# A nanobody against a PASTA domain-containing protein

A phenylalanine just past the end of a strand was the landmark of this site on the target, a bacterial PASTA domain-containing protein. The strand, a neighbouring helix and the loop after that helix made up the surface facing the nanobody. All structures and outcomes here were predicted computationally, and none was tested by experiment.

Target sequence: MKVTVNKTEIEIFQGATVGDAIRAYYSFHGQRVPSPLPEAEDAYGNRVAHDGALTEGSRLTVNVSFPD

Starting nanobody: EVQLLESGGGLVQPGGSLRLSCAASGFSFDDYEDSWVRQAPGKGPEWVSGINWDGDNTYYADSVQGRFTISRDNSKNTLYLQMNSLRAEDTAVYYCARYAYSISSSTGTLVVSMSRGQGTLVTVSS

The two are predicted to dock like this:
Amino acid sequence: MKVTVNKTEIEIFQGATVGDAIRAYYSFHGQRVPSPLPEAEDAYGNRVAHDGALTEGSRLTVNVSFPD
Amino acid sequence: EVQLLESGGGLVQPGGSLRLSCAASGFSFDDYEDSWVRQAPGKGPEWVSGINWDGDNTYYADSVQGRFTISRDNSKNTLYLQMNSLRAEDTAVYYCARYAYSISSSTGTLVVSMSRGQGTLVTVSS
Repeated sequence: MKVTVNKTEIEIFQGATVGDAIRAYYSFHGQRVPSPLPEAEDAYGNRVAHDGALTEGSRLTVNVSFPD
Repeated sequence: EVQLLESGGGLVQPGGSLRLSCAASGFSFDDYEDSWVRQAPGKGPEWVSGINWDGDNTYYADSVQGRFTISRDNSKNTLYLQMNSLRAEDTAVYYCARYAYSISSSTGTLVVSMSRGQGTLVTVSS
């Protein structure tokens, strides 16, 4: 299924959670995955749980700052 | 291709401890993440713990925080889960899983896949 985290498009396995997508986003950018994971919001700005299921076309926003 | 084989499951009393092992064979790849996922009878899979590719960052589900410890021995290509203070609700088949990351050559999209072994049964019962 295809999902988006901060405009990064991710194709991920069925049954994946919000947490799975956030961890993949950090790994894609070569960054250490934080513990706890940062908060995520859906396309409407509502907070979503890390164990929440993803659906096709889910769009997530995570407030992160990667060092450059 | 990676093959994963879990071991170390068994019967243990509540409050007891058990150490699971996961032997990985095949190629070692950058940008992957290992974890433990469990499935109790009649329930869906539950992510339990994860460790990133360099081993410096570990994380846990709230339900096991403070009781379970994930670790990896890269010289043995083996993943471990130390389980302490076990409870009946920890009864499940435990799988090690490897999340692999790749870039589609045709679209440039991040592709995330998961491989897991056949599992090892942990039963916590008095």

Residues are numbered sequentially along each chain, not by an antibody scheme. At the start, the binder's CDR3 paired with the target strand at Glu11, gathered around the landmark Phe13 and reached the helix at Ala24, Ser27 and Phe28. Each round made one edit to the working design, the best design up to that point.

## The CDR3 contacts and the CDR2 flank

Round 1 tried Leu110His in CDR3. The leucine lay against target Ile10, Ala24 and Phe28, and its backbone hydrogen-bonded to that of Glu11. This binder was predicted to bind far more weakly than the working design. No reliable pose emerged, probably because a polar ring suited this hydrophobic patch poorly.

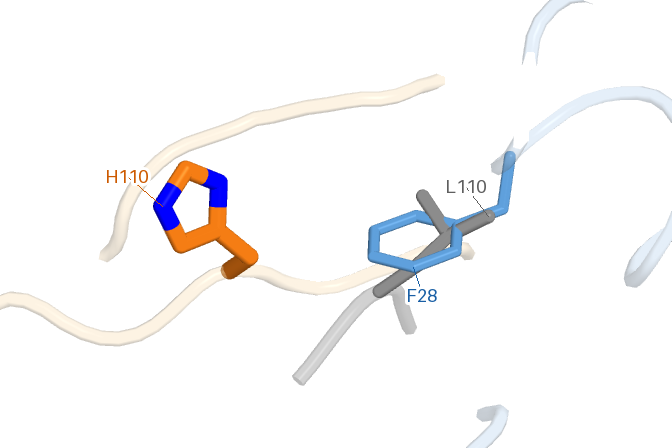
Leu110His near target Phe28, with the old binder laid onto the new pose, the old side chain gray, the new one orange and the target's residues blue. The close-ups each come from a single predicted structure, whose polar contacts are dashed; the text goes by what most predictions agree on, which may be fewer bonds.

Round 2 made Tyr59Ser in CDR2, replacing a ring that rested on target Val33. After the edit, the modelled affinity was about the same, and tyrosine stayed. Serine made no lasting contact, suggesting that the Val33 contact contributed little.

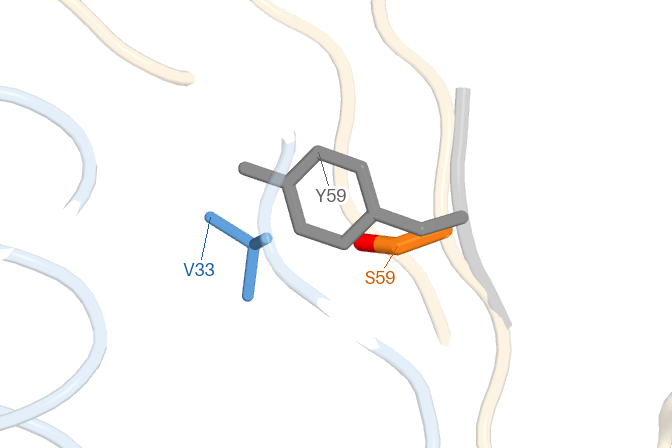
Tyr59Ser near target Val33, with the old binder overlaid on the new pose.

Round 3 introduced Tyr99Pro in CDR3, where the tyrosine leaned on target Phe13. Predicted affinity stood far below that of the working design. The binder could not be placed confidently. Proline may have both removed aromatic packing and distorted the base of the loop.

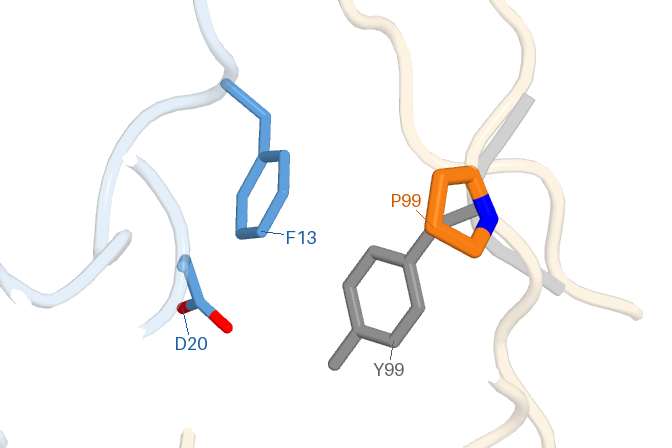
Tyr99Pro with target Phe13 and Asp20.

Round 4, Tyr101Trp, enlarged a CDR3 ring that touched Ala24 and Ser27 on the target helix. The calculation suggested poorer binding. The pose was uncertain, so crowding by the larger ring was only a possible explanation.

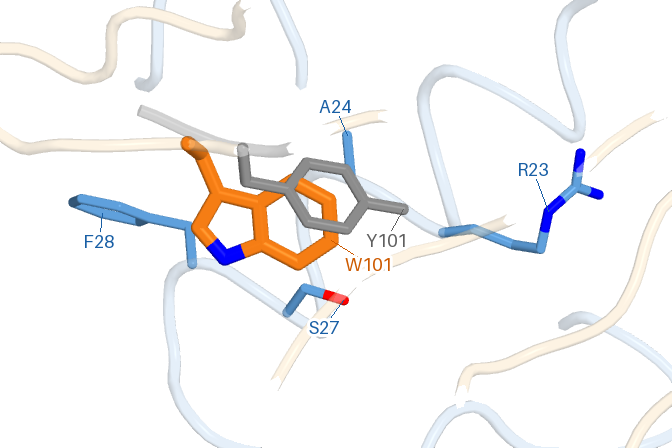
Tyr101Trp with target Arg23, Ala24, Ser27 and Phe28.

Round 5 tested Trp53Ser at a CDR2 position with no consistent target contact. This binder was expected to bind more strongly, and it became the working design. Serine had no steady partner either, so the contacts did not explain the gain.

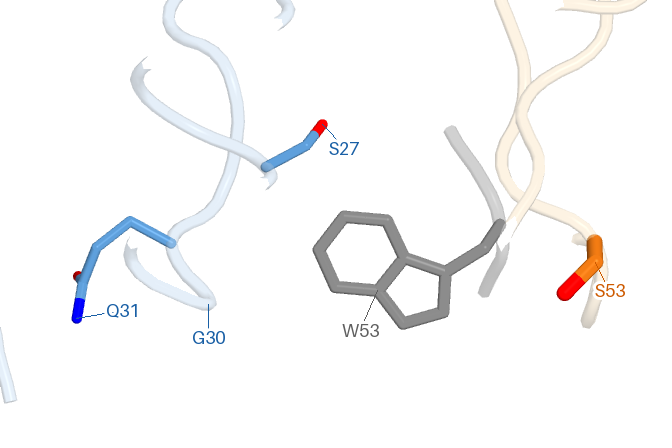
Trp53Ser with target Ser27, Gly30 and Gln31.

## The paired strand and target Phe13

Round 6 repeated Leu110His, now alongside Ser53, with the leucine still meeting target Ile10, Glu11, Ala24 and Phe28. After the edit, the computed affinity was far lower. Again there was no dependable pose, consistent with a need for a nonpolar side chain in both backgrounds.

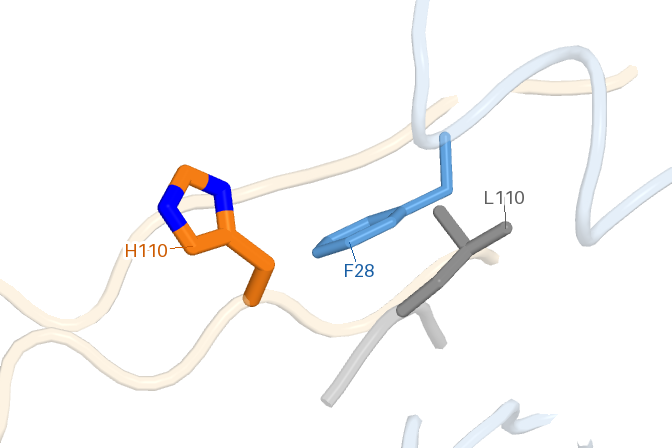
Leu110His near target Phe28, with the old binder superposed on the new pose.

Round 7 made Val112Leu in CDR3. The valine nestled against target Ile12 and Phe13, with backbone hydrogen bonds to Glu11 and Phe13. Modelled affinity stood far below that of the working design. The complex was poorly defined, perhaps because the longer side chain pushed the paired backbones apart.

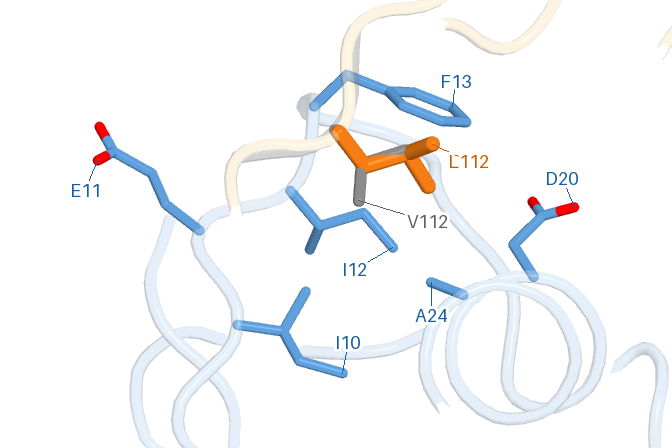
Val112Leu with target Ile10, Glu11, Ile12, Phe13, Asp20 and Ala24.

Round 8 tried Met114Tyr, another CDR3 position in contact with target Phe13. The prediction pointed to much poorer binding. No trustworthy pose resulted, and a bulky, rigid ring may have failed to fit where a flexible chain could.

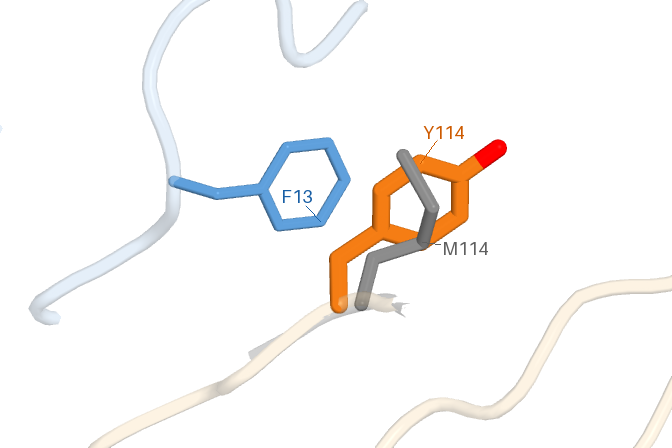
Met114Tyr with target Phe13.

Round 9 introduced Ser113Phe next door, where the serine only grazed target Phe13. This binder was predicted to bind far more weakly. Its placement was uncertain, and so slight a contact hardly explained the loss, though the ring might have disturbed the shape of CDR3.

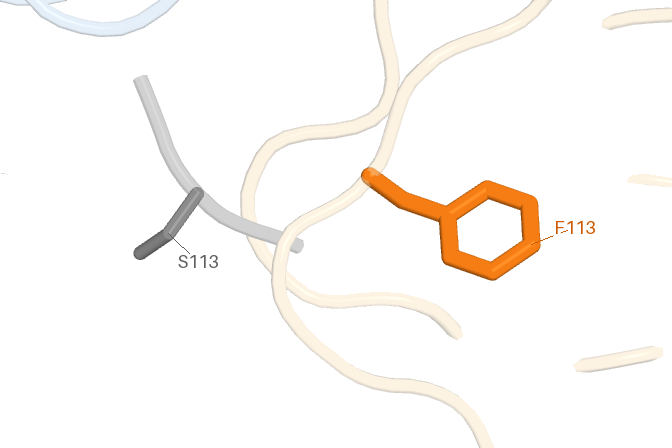
Ser113Phe, with the old binder laid onto the new pose and no target residue close enough to draw.

Round 10, Tyr99Asn, exchanged the ring beside target Phe13 for a small amide. Afterwards, the expected affinity was far lower. No clear pose was found. Since asparagine lacks proline's backbone constraint, loss of the ring was the simplest explanation for both results.

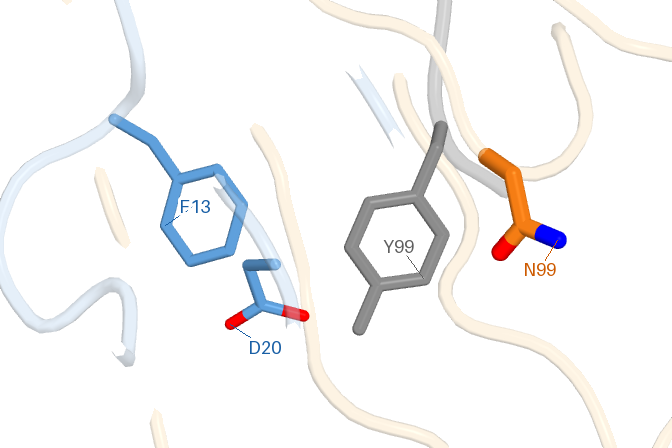
Tyr99Asn with target Phe13 and Asp20.

Round 11 tested Val112His at the valine that lay along target Glu11, Ile12 and Phe13. Computed affinity fell far below that of the working design. As with leucine, the pose was unreliable, suggesting little room for a larger side chain, polar or not.

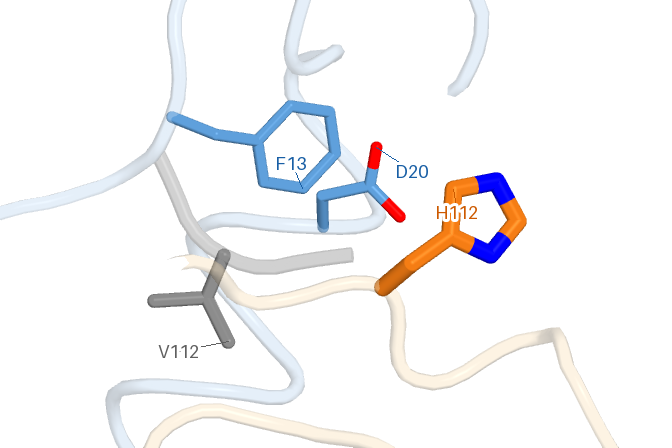
Val112His near target Phe13 and Asp20, with the old binder overlaid on the new pose.

## The target helix and the loop beyond it

Round 12, Tyr101Phe, removed the hydroxyl from the ring touching target Ala24 and Ser27. The calculation suggested poorer binding. Phenylalanine kept both contacts, so they did not account for the loss. The hydroxyl may have made a ring easier to accommodate here.

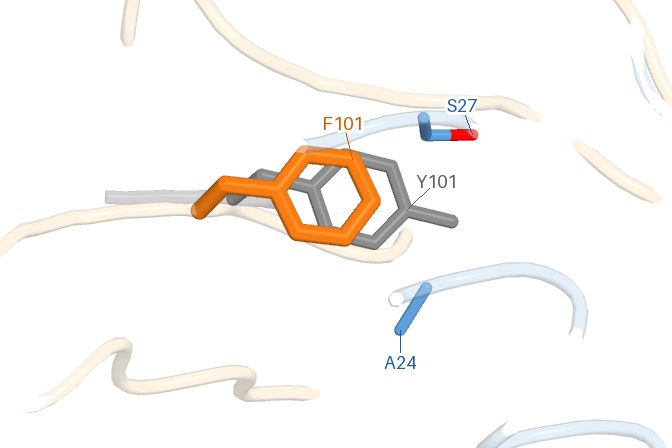
Tyr101Phe with target Ala24 and Ser27.

Round 13 revisited Tyr101Trp with Ser53 in place, starting from the same helix contacts. This binder was predicted to bind more weakly than the working design. Tryptophan touched target Ser27 but lost Ala24, hinting that the broader ring sat less well on the helix.

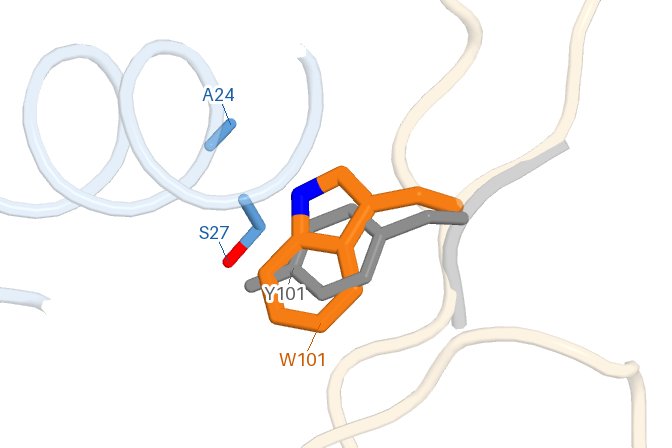
Tyr101Trp with target Ala24 and Ser27.

Round 14 made Asn57Gly in CDR2, where the asparagine lay against target Arg32 and hydrogen-bonded to it. After the edit, the modelled affinity was about the same, and asparagine stayed. Glycine only brushed Arg32. The lost bond may have been worth little, as is common where water competes.

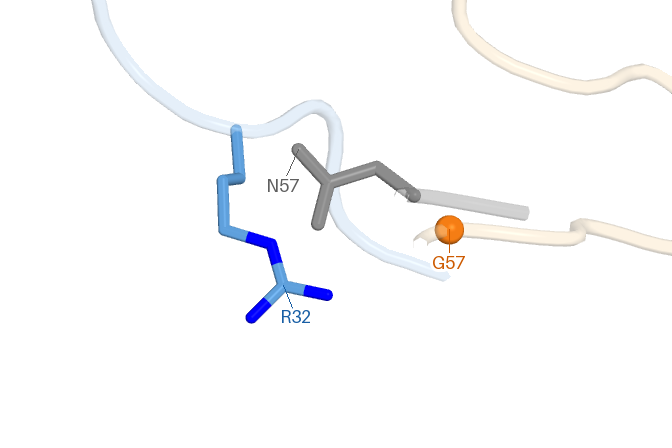
Asn57Gly with target Arg32.

## CDR3 across the strand and helix

Round 15 tried Met114Glu, putting a charge in place of the methionine against target Phe13. Predicted affinity stood far above that of the working design, and the edit was carried forward with Ser53. Glutamate still touched Phe13, with no salt bridge to the target to explain the gain. Unlike tyrosine, its slim chain may have preserved the packing while offering a charged tip to water.

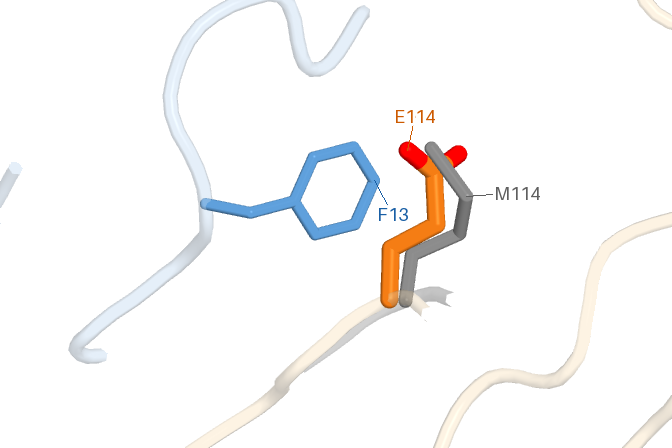
Met114Glu with target Phe13.

Round 16 introduced Val111Ile in CDR3, where the valine made only glancing contact with target Glu11. The prediction indicated much poorer binding. No secure pose remained, and the contacts did not show why one added carbon mattered so much.

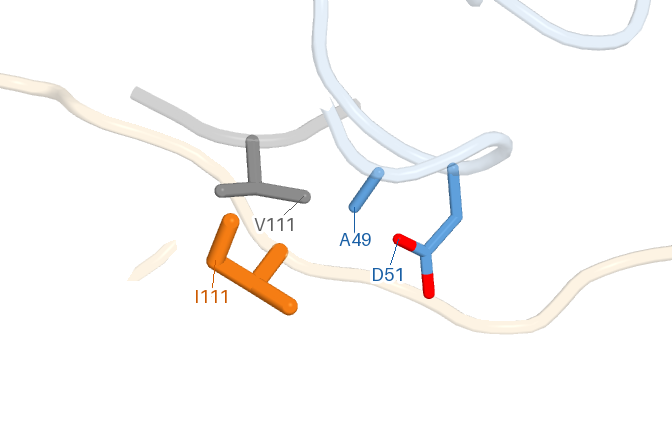
Val111Ile near target Ala49 and Asp51, with the old binder superposed on the new pose.

Round 17, Tyr101Leu, replaced the ring on target Ala24 and Ser27 with a branched aliphatic chain. This binder was expected to bind more strongly, and the edit was kept. Leucine met target Ser27 and Phe28. Binder Tyr32 in CDR1 now reached Ala24 and Ser27, and binder Glu33 formed a salt bridge with target Arg23. Meanwhile, binder Ile103 lost target Phe28, and binder Leu110 lost target Ala24. Being smaller than all three aromatic side chains, leucine may have let CDR1 approach the helix.

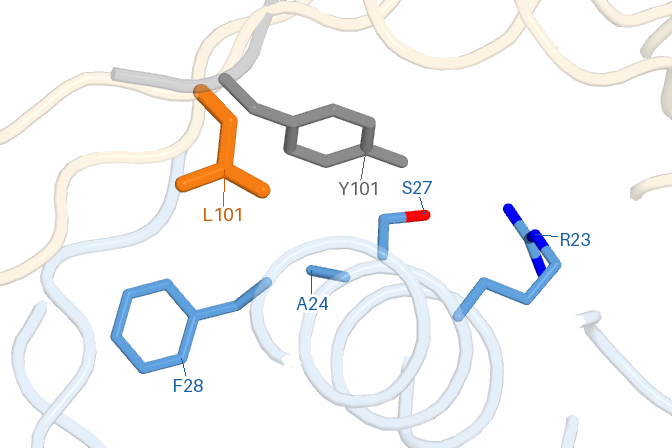
Tyr101Leu with target Arg23, Ala24, Ser27 and Phe28.

## The whole interface

The best design overall combined Trp53Ser, Met114Glu and Tyr101Leu, and was predicted to bind far better than the starting nanobody.

Final sequence: EVQLLESGGGLVQPGGSLRLSCAASGFSFDDYEDSWVRQAPGKGPEWVSGINSDGDNTYYADSVQGRFTISRDNSKNTLYLQMNSLRAEDTAVYYCARYALSISSSTGTLVVSESRGQGTLVTVSS

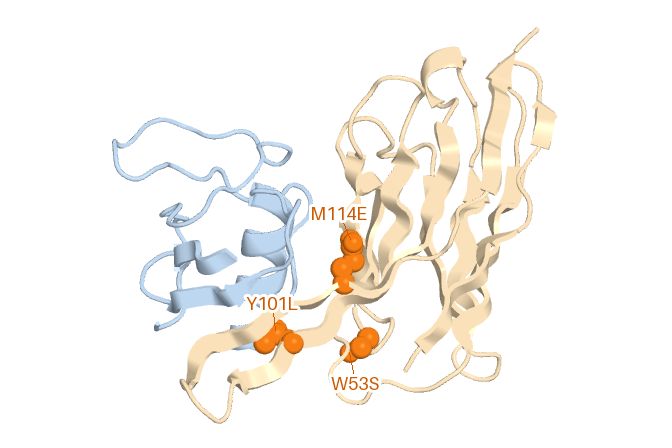
The final complex, with the target pale blue, the binder pale orange and the side chains that differ from the start as orange spheres.

The predictions favored a CDR3 that paired its backbone with target Glu11 and Phe13, set hydrophobic Leu110 against target Ile10 and Phe28, and kept a compact valine at 112. Around target Phe13, they favored the binder's aromatic Tyr99 and a glutamate at 114. Against the helix, they preferred leucine at binder position 101 to every ring tried, with Tyr32 and Glu33 joining in, although those two were never edited. In CDR2, serine was preferred to tryptophan at 53, while 57 and 59 each tolerated a smaller residue.

The changes to avoid in the binder, by these predictions, were histidine at 110, loss of the ring at 99 and added bulk anywhere from 111 to 114, where even one extra carbon at 111 or 112 was costly.